The binder, an antibody Fv, covers one face of an HTH deoR-type domain-containing protein: the exposed side of a helix, the strand that follows it and the glycine-rich loop beyond. All structures and binding effects described here were calculated, not measured.

Target sequence: MAVDFYKDRFTEENLKKSGLNERQIKAVIYVKEKRKITNRDYQKEFSVSRQTATRDLTELVEKKLFKLQGTGKRDISYLLRAEQMRHK

Starting design: VH: QVQLVQSGAEVKKPGSSVKVSCKASGGTFSDLGISWVRQAPGQGLEWMGGINPKSGSTNYAQKFQGRVTITADESTSTAYMELSSLRSEDTAVYYCARNYIMSVDDEEDVWGQGTTVTVSS VL: QSVLTQPPSVSEAPRQRVTISCSGSSSNIDDILFNWYQQLPGKAPKLLIYYNNDRPSGVSDRFSGSKSGTSASLAISGLQSEDEADYYCAALDLGTSSVVFGGGTQLTVL

Co-folded model of the target and the binder:
């Protein structure tokens, strides 16, 4: 499918080069498998506060690894950026 | 290419309500949702809120909480914004936009043509 | 009233570079992303920059965005007459799931 044409930027080796902390690396791997992650999923998965989850997730967006989907408060999800999954 | 087509201009009295529609044409809504933004004459943009049409999940700007209701009908690809208890300050052009403004995809930034609502006594 | 402050107007000569500032009050600095919108006279707004510094497909690389703390900046290089428009920043507060627009900046190309 389309995935077969992507240069996989989201390997653990490549992610270590991006200056991410261990939670953030695991979150990217989580989203490769689960398609998306919410702030609440992040808090539960990594045993962190809402504020820490927001900070970690926002950095992943700023580093162009994640994008947002949804309408806010109950529905915002973080997904992998499509262009980061494709060969450029 | 998706287009957003909004309902026509409205003239309303203070204290009444207005309901503006926003229909997706040439495509369907996206998971990114629909936002509503208004602009009073000679003024800037003001975010009102948004909805995910598939889940029905909404989020409203604090200023409009309690006066605005945003809904969507996925089967007709139409979103609605209803603003109640209208005042003269609500006179504005009302826009709908695909990509809920907070949740953007660079290939899906589409705005409606705007709906002028005039509130006069 | 807006919590994002933009200069009401800026002007610069053709082919030069201009920057438009967008200053917010500090709160959860790490939780804010910025978008920029261009609004031509009589038209709906158009997304110009999202997530601080990304450009949508079809937006010229003469437009660039940056974030510093609770503030953002839009830079436009190689100014052209068609760049005359109003420009709005928007702060996306991910901690509160809220959006606020700046007051807008009118750009004139002299």
């Amino acid at each position: 499918m389309a995935v077969d044409f992507y240069k996989d930027r989201f390997t653990e080796e490549n992610l270590k080069k991006s200056g991410l902390n261990e939670r953030q690396i695991k979150a990217v791997i989580y989203v490769k498998e689960k398609r998306k992650i919410t702030n609440r999923d992040y808090q539960k998965e990594f045993s962190v506060s809402r504020q820490t989850a927001t900070r970690d997730l926002t950095e992943l967006v700023e580093k162009k690894l994640f994008k947002l989907q949804g309408t806010g408060k109950r529905d915002i999800s973080y997904l992998l950026r499509a262009e980061q999954m494709r060969h450029k | 290419q998706v287009q957003l087509v909004q309902s026509g201009a409205e003239v309303k009295k203070p204290g009444s309500s207005v309901k503006v529609s926003c229909k997706a044409s040439g495509g369907t809504f996206s998971d990114l949702g629909i936002s509503w933004v208004r602009q009073a004459p000679g003024q800037g943009l003001e975010w009102m809120g948004g909805i995910n049409p598939k889940s029905g999940s909404t989020n409203y700007a604090q200023k409009f909480q309690g006066r605005v209701t945003i809904t969507a009908d996925e089967s007709t690809s139409t979103a609605y914004m209803e603003l109640s208890s209208l005042r003269s300050e609500d006179t504005a052009v009302y826009y709908c936009a695909r990509n809920y403004i907070m949740s953007v995809d660079d290939e899906e930034d589409v705005w409606g043509q705007g709906t002028t609502v005039t509130v006069s006594s | 009233q807006s919590v994002l402050t933009q200069p009401p107007s800026v002007s610069e000569a053709p082919r030069q570079r201009v920057t438009i500032s967008c200053s917010g009050s500090s709160s959860n600095i790490d939780d804010i992303l910025f978008n920029w919108y261009q609004q031509l006279p009589g038209k709906a707004p158009k997304l110009l920059i999202y997530y601080n510094n990304d450009r949508p497909s079809g937006v010229s690389d003469r437009f660039s965005g940056s974030k510093s703390g609770t503030s953002a900046s839009l830079a436009i290089s190689g100014l052209q007459s068609e760049d005359e428009a109003d420009y709005y920043c928007a702060a996306l507060d991910l901690g509160t799931s809220s959006v606020v627009f700046g007051g807008g900046t009118q750009l004139t190309v002299l």

Residues are numbered sequentially along each chain, not by an antibody scheme. Binder residues carry VH or VL, and the others belong to the target. At the outset, VL lay along the helix and the start of the strand, while VH reached the strand and loop. Each mutant was compared with the parent sequence, meaning the best design up to that point.

The first mutant changed VL Y to R at position 50 and VL L to D at position 94. The tyrosine had hydrogen-bonded to the target's R81, and the leucine had rested against T58. Predicted affinity fell sharply. The complex could not be modelled reliably. An arginine facing R81 could be repelled, and aspartate is a poor substitute for a nonpolar contact, but the two effects could not be separated.

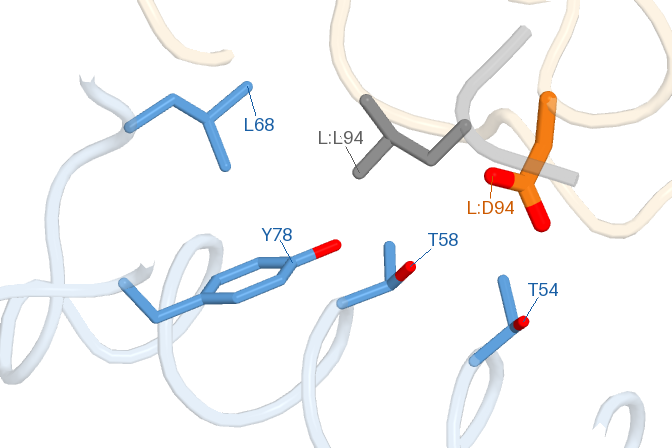
VL L to D at position 94 near target T54, T58, L68 and Y78, overlaid on the parent's pose, with the old side chain gray, the new one orange and target residues blue. Only one of the repeated predictions is pictured each time, with dashes for its possible hydrogen bonds; the text goes by what most predictions agree on, which may be fewer bonds.

Next came VL D to N at position 54, where the aspartate formed salt bridges with the target's K64 and R81. This change alone was predicted to diminish binding greatly, and no dependable binding mode emerged. Asparagine has nearly the same shape without the charge, so the charge was probably what mattered.

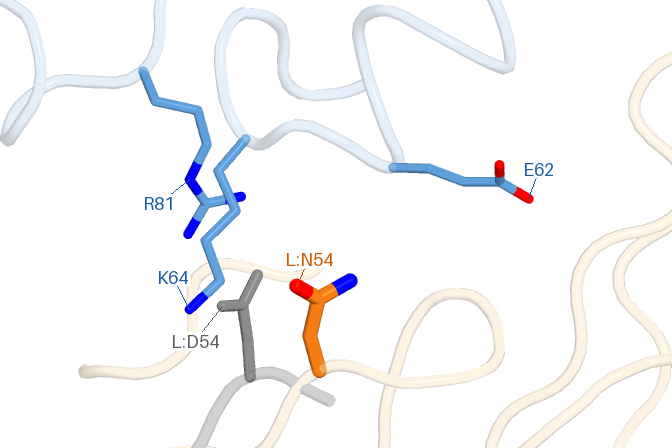
VL D to N at position 54, with target E62, K64 and R81.

In the third VH loop, one mutant combined M to F at position 102, S to G at position 103 and E to D at position 107. The methionine had lain against the target's L68, while the other two had no steady contact. Predicted binding was stronger, and all three changes entered the parent sequence. VH F102 reached T71 and I76, VH G103 grazed L68, and VH D107 stayed clear, while VL S97 lost its hydrogen bond to the K73 backbone. The ring may have filled the space by the target loop better, though no change was tested alone.

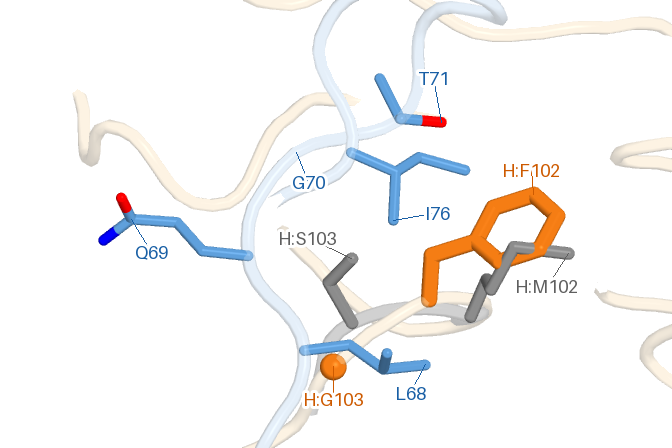
VH M to F at position 102 and S to G at position 103, with target L68 through T71 and I76.

The following mutant carried VH S to T at position 57, VH G to A at position 103 and VL D to F at position 54. The old residues had respectively touched D75, grazed L68 and paired with K64 and R81. It was expected to be a much weaker binder and could not be placed with confidence. Losing the VL carboxylate again could have been enough to explain this.

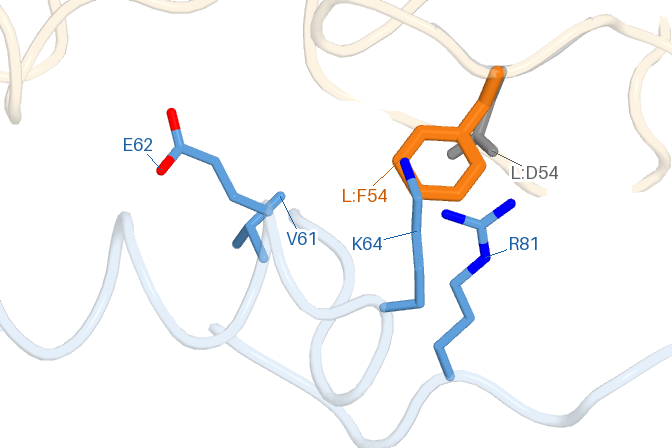
VL D to F at position 54, overlaid on the parent's pose beside target V61, E62, K64 and R81.

VL L to S at position 94 was tried alone, replacing a leucine that now touched both T58 and L68. Predicted affinity dropped steeply. The serine only skimmed those residues and their neighbors. Elsewhere, VL D30 and VL S97 gained contacts, but VH N59 lost its hydrogen bond to the T71 backbone and other contacts with D75 and E62 loosened. Serine was probably too small and polar to fill the leucine's place.

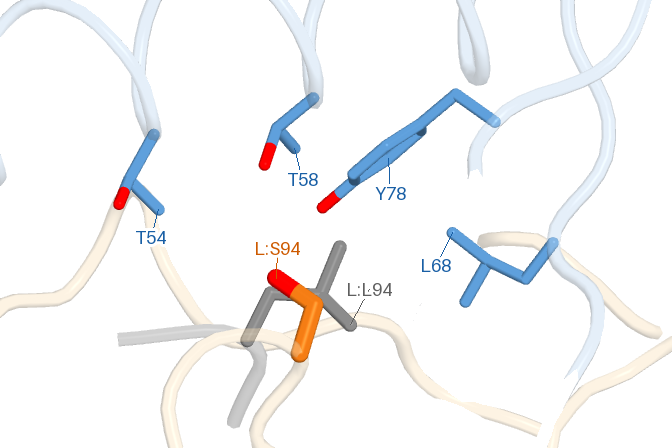
VL L to S at position 94, with target T54, T58, L68 and Y78.

Another mutant brought together VH S to D at position 35, VH T to V at position 58 and VL D to L at position 54. The serine had lightly touched T71, the threonine had shared a backbone hydrogen bond with K73, and the aspartate had bridged K64 and R81. The set was predicted to be very harmful, and its placement was uncertain. As with asparagine and phenylalanine, the missing negative charge was a likely cause.

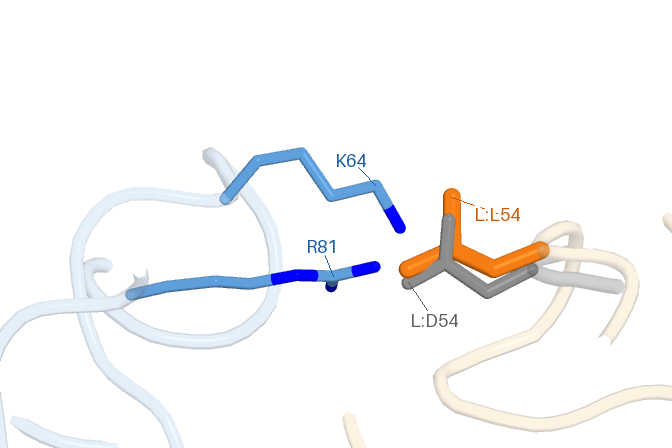
VL D to L at position 54, overlaid on the parent's pose beside target K64 and R81.

Then came VH S to H at position 55, VH N to W at position 59 and VL S to N at position 57. The VH serine had hydrogen-bonded to D75, and the asparagine had bonded to the T71 backbone while lying against G72 and K73. The VL serine had no lasting contact. Predicted binding was far weaker, with no trustworthy model of the complex. Two rings replacing small polar groups may have crowded the target loop.

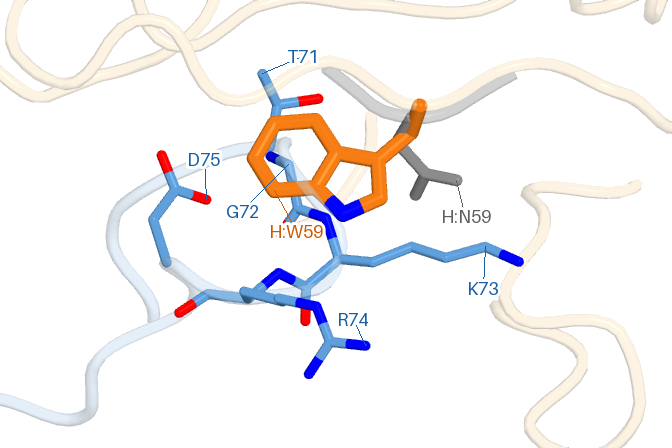
VH N to W at position 59, overlaid on the parent's pose along target T71 through D75.

VH L to Y at position 32 was combined with VL D to E at position 31 and VL N to R at position 52. The leucine had touched Q69, the aspartate had touched T54, and the asparagine had hydrogen-bonded to E62. Together they were predicted to diminish binding severely. No reliable arrangement was found, so the cause stayed unclear, although arginine might have seemed a natural partner for E62.

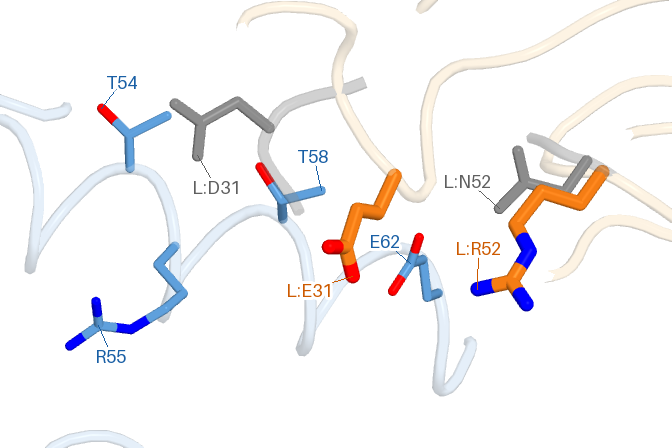
VL D to E at position 31 and N to R at position 52, overlaid on the parent's pose near target T54, R55, T58 and E62.

The next changes were VH F to T at position 102, VH D to Q at position 105 and VL L to M at position 33. The phenylalanine had contacted T71 and I76, the aspartate had formed a salt bridge with the target's K67, and the leucine had covered T58, V61 and E62. A large fall in predicted affinity followed, and the binding mode was unresolved. Removing the ring or the salt bridge could each have contributed.

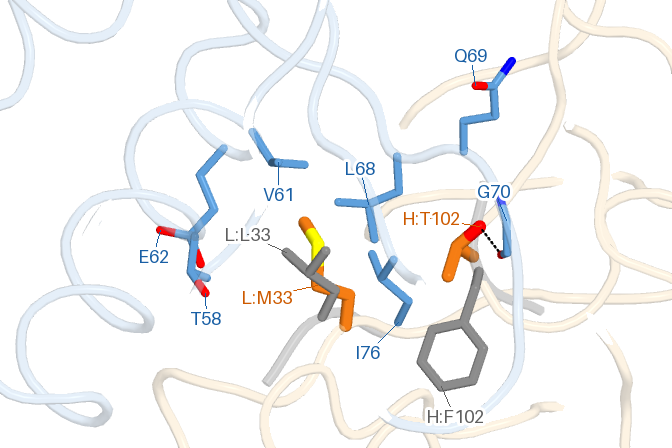
VH F to T at position 102 and VL L to M at position 33, with target T58, V61, E62, L68, Q69, G70 and I76.

A further mutant had VH G to N at position 50, VH D to E at position 106 and VL Y to R at position 51. The VH residues had only brushed T71 and Q84, respectively. The tyrosine had lain across the target's V61, K67 and L68 and hydrogen-bonded to the L68 backbone. This design was expected to be a far weaker binder, and it had no convincing position on the target. Trading that ring for a positive charge near the target's lysines was the most plausible cause.

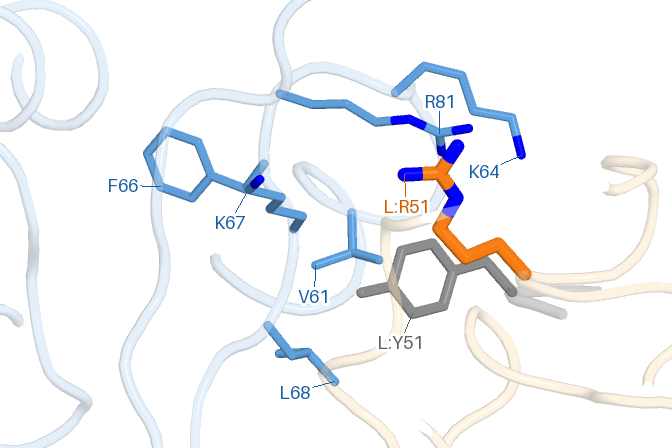
VL Y to R at position 51, overlaid on the parent's pose among target V61, K64, F66, K67, L68 and R81.

VH F to T at position 102 returned, this time with VH G to R at position 103, replacing the ring against T71 and I76 and the glycine near L68. Predicted binding was much weaker. The threonine instead touched L68, Q69 and G70, and the arginine made only glancing contact with the target's K67 and L68. VH N59 lost its hold on T71 and G72, and VL Y51 slipped off the target's K67. Both the loss of bulk and a positive charge near that lysine may have hurt.

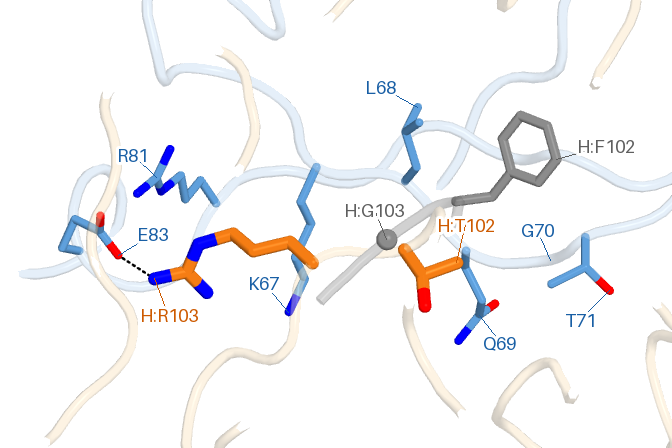
VH F to T at position 102 and G to R at position 103, with target K67 through T71, R81 and E83.

VL D to H at position 31 replaced an aspartate that touched T54. The change was predicted to boost binding and was kept in the parent sequence. The histidine lay against Q51, T54 and R55 and hydrogen-bonded to the Q51 backbone. Its flat, polar ring apparently covered more of the helix than aspartate could.

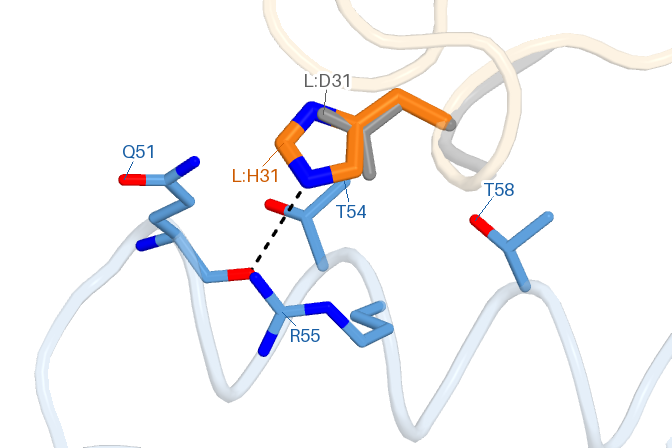
VL D to H at position 31, with target Q51, T54, R55 and T58.

In VL G to S at position 95, the old residue had hydrogen-bonded to R50 through its backbone. Predicted affinity fell. Serine kept that bond, but VL H31 lost its bond to Q51 and VH L32 left Q69. Adding a side chain may have shifted the neighboring loops, though the local contacts did not explain the result.

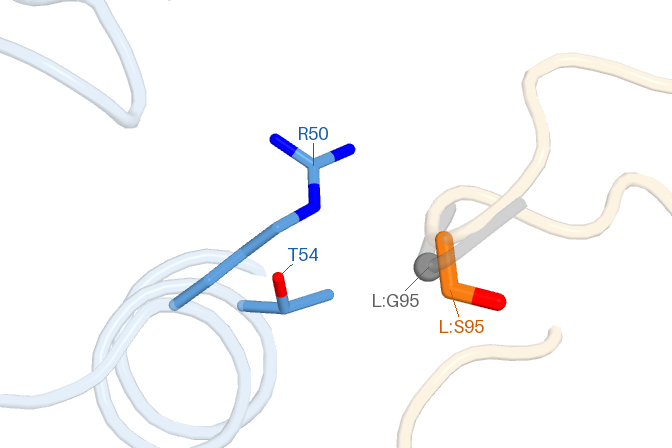
VL G to S at position 95, with target R50 and T54.

VL L to E at position 33 was paired with VL T to Q at position 96. The leucine had covered T58, V61 and E62, whereas the threonine had just grazed K73. The pair was predicted to be strongly harmful, and the complex could not be modelled with confidence. A carboxylate beside nonpolar V61 and acidic E62 was the likelier problem.

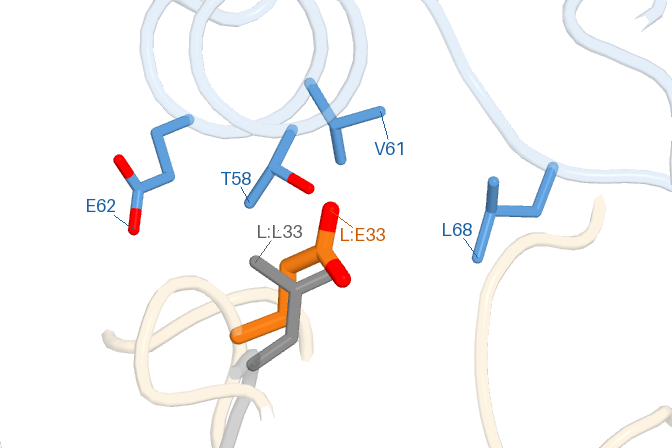
VL L to E at position 33, overlaid on the parent's pose near target T58, V61, E62 and L68.

VH G to V at position 33 came with VL S to P at position 97. The glycine had scarcely reached T71, and the serine had rested against K73. This mutant was expected to be a stronger binder and became the parent sequence. The valine lay against G70 and T71, and the proline touched I76 as well as K73. VH S55 gained a hydrogen bond to D75, while VH L32 left Q69 and VH N52 lost a backbone bond to T71. Compact nonpolar groups probably fitted the target loop more snugly, but neither could be credited alone.

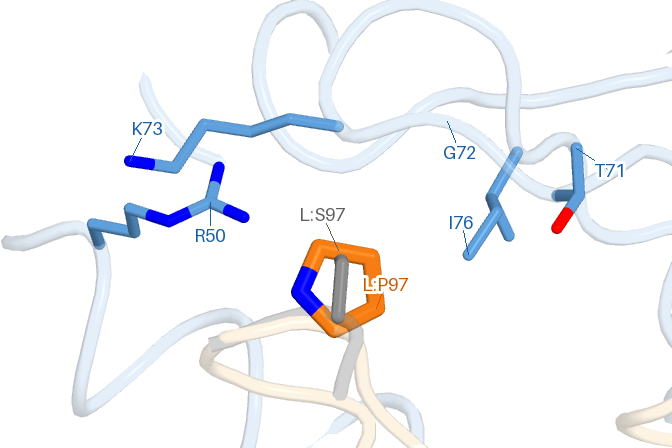
VL S to P at position 97, with target R50, T71, G72, K73 and I76.

Another pair was VH G to R at position 50 and VL D to E at position 30. The glycine had sat lightly against T71, and the aspartate had formed a salt bridge with R55. Predicted binding weakened greatly. Neither new residue held a steady contact, and VH N52, S55 and S57 all lost their contacts with D75. The bulky arginine may have displaced the target loop, and the longer acid may have been poorly placed for R55.

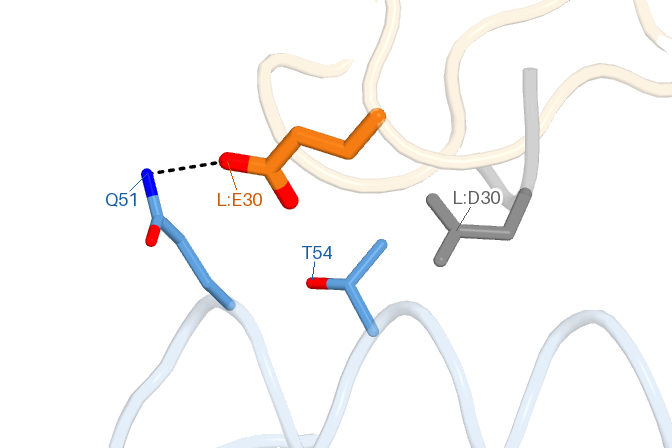
VL D to E at position 30 near target Q51 and T54, with the old binder overlaid on the new pose.

VH S to I at position 57 and VH T to M at position 58 were combined with VL L to F at position 94. The serine had touched D75, the threonine had grazed G72, and the leucine had contacted T58 and L68. Predicted affinity fell a long way. The isoleucine reached R74 and D75, the methionine brushed T71, and the phenylalanine added V61 to the leucine's contacts. VL D54 moved against K64, while VL Y51 lost contact with the target's K67. These contacts did not account for so large a fall.

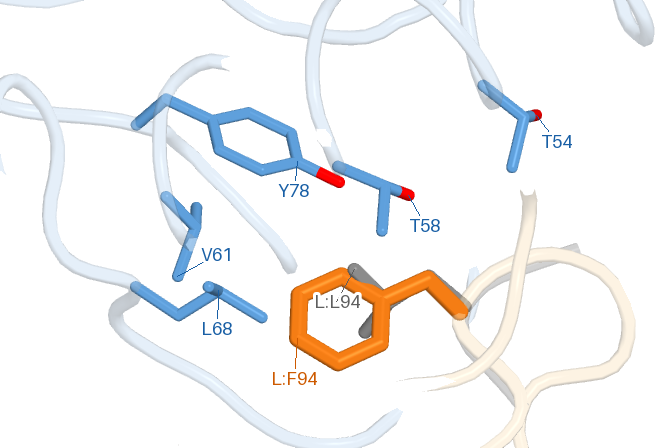
VL L to F at position 94, with target T54, T58, V61, L68 and Y78.

The best design overall therefore carried VH V33, F102, G103 and D107 with VL H31 and P97. Its predicted binding was far stronger than that of the starting design, and its interface was modelled with confidence.

Final design: VH: QVQLVQSGAEVKKPGSSVKVSCKASGGTFSDLVISWVRQAPGQGLEWMGGINPKSGSTNYAQKFQGRVTITADESTSTAYMELSSLRSEDTAVYYCARNYIFGVDDDEDVWGQGTTVTVSS VL: QSVLTQPPSVSEAPRQRVTISCSGSSSNIDHILFNWYQQLPGKAPKLLIYYNNDRPSGVSDRFSGSKSGTSASLAISGLQSEDEADYYCAALDLGTPSVVFGGGTQLTVL

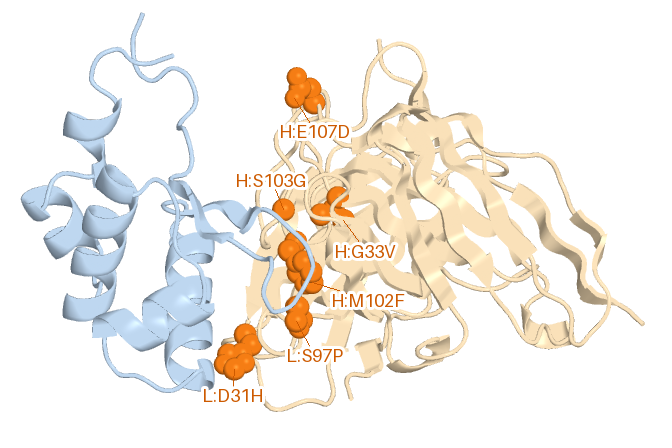
The whole final complex, with the target pale blue, the binder pale orange and side chains that differ from the start as orange spheres.

For this target, the predictions favor acidic groups facing its basic residues. The clearest case was VL D54 between K64 and R81, with VL D30 at R55 and VH D105 at the target's K67 following the same pattern. Around T58, V61 and L68, they favor the nonpolar side chains of VL L33, L94 and Y51, with the tyrosine also bonding to the strand's backbone. Near the start of the helix, they favor a polar ring at VL position 31 and glycine at VL position 95.

Along the target loop, the favored combination was an aromatic ring at VH position 102, compact nonpolar residues at VH position 33 and VL position 97, and the small polar VH N52, S55, S57 and N59 facing D75 and T71. The predictions argue most directly against neutralizing VL D54 or replacing VL L94 with a small polar residue. On the less certain evidence of combined changes, they also argue against placing arginine near the target's basic residues, charging the nonpolar contacts, or crowding the loop with large side chains.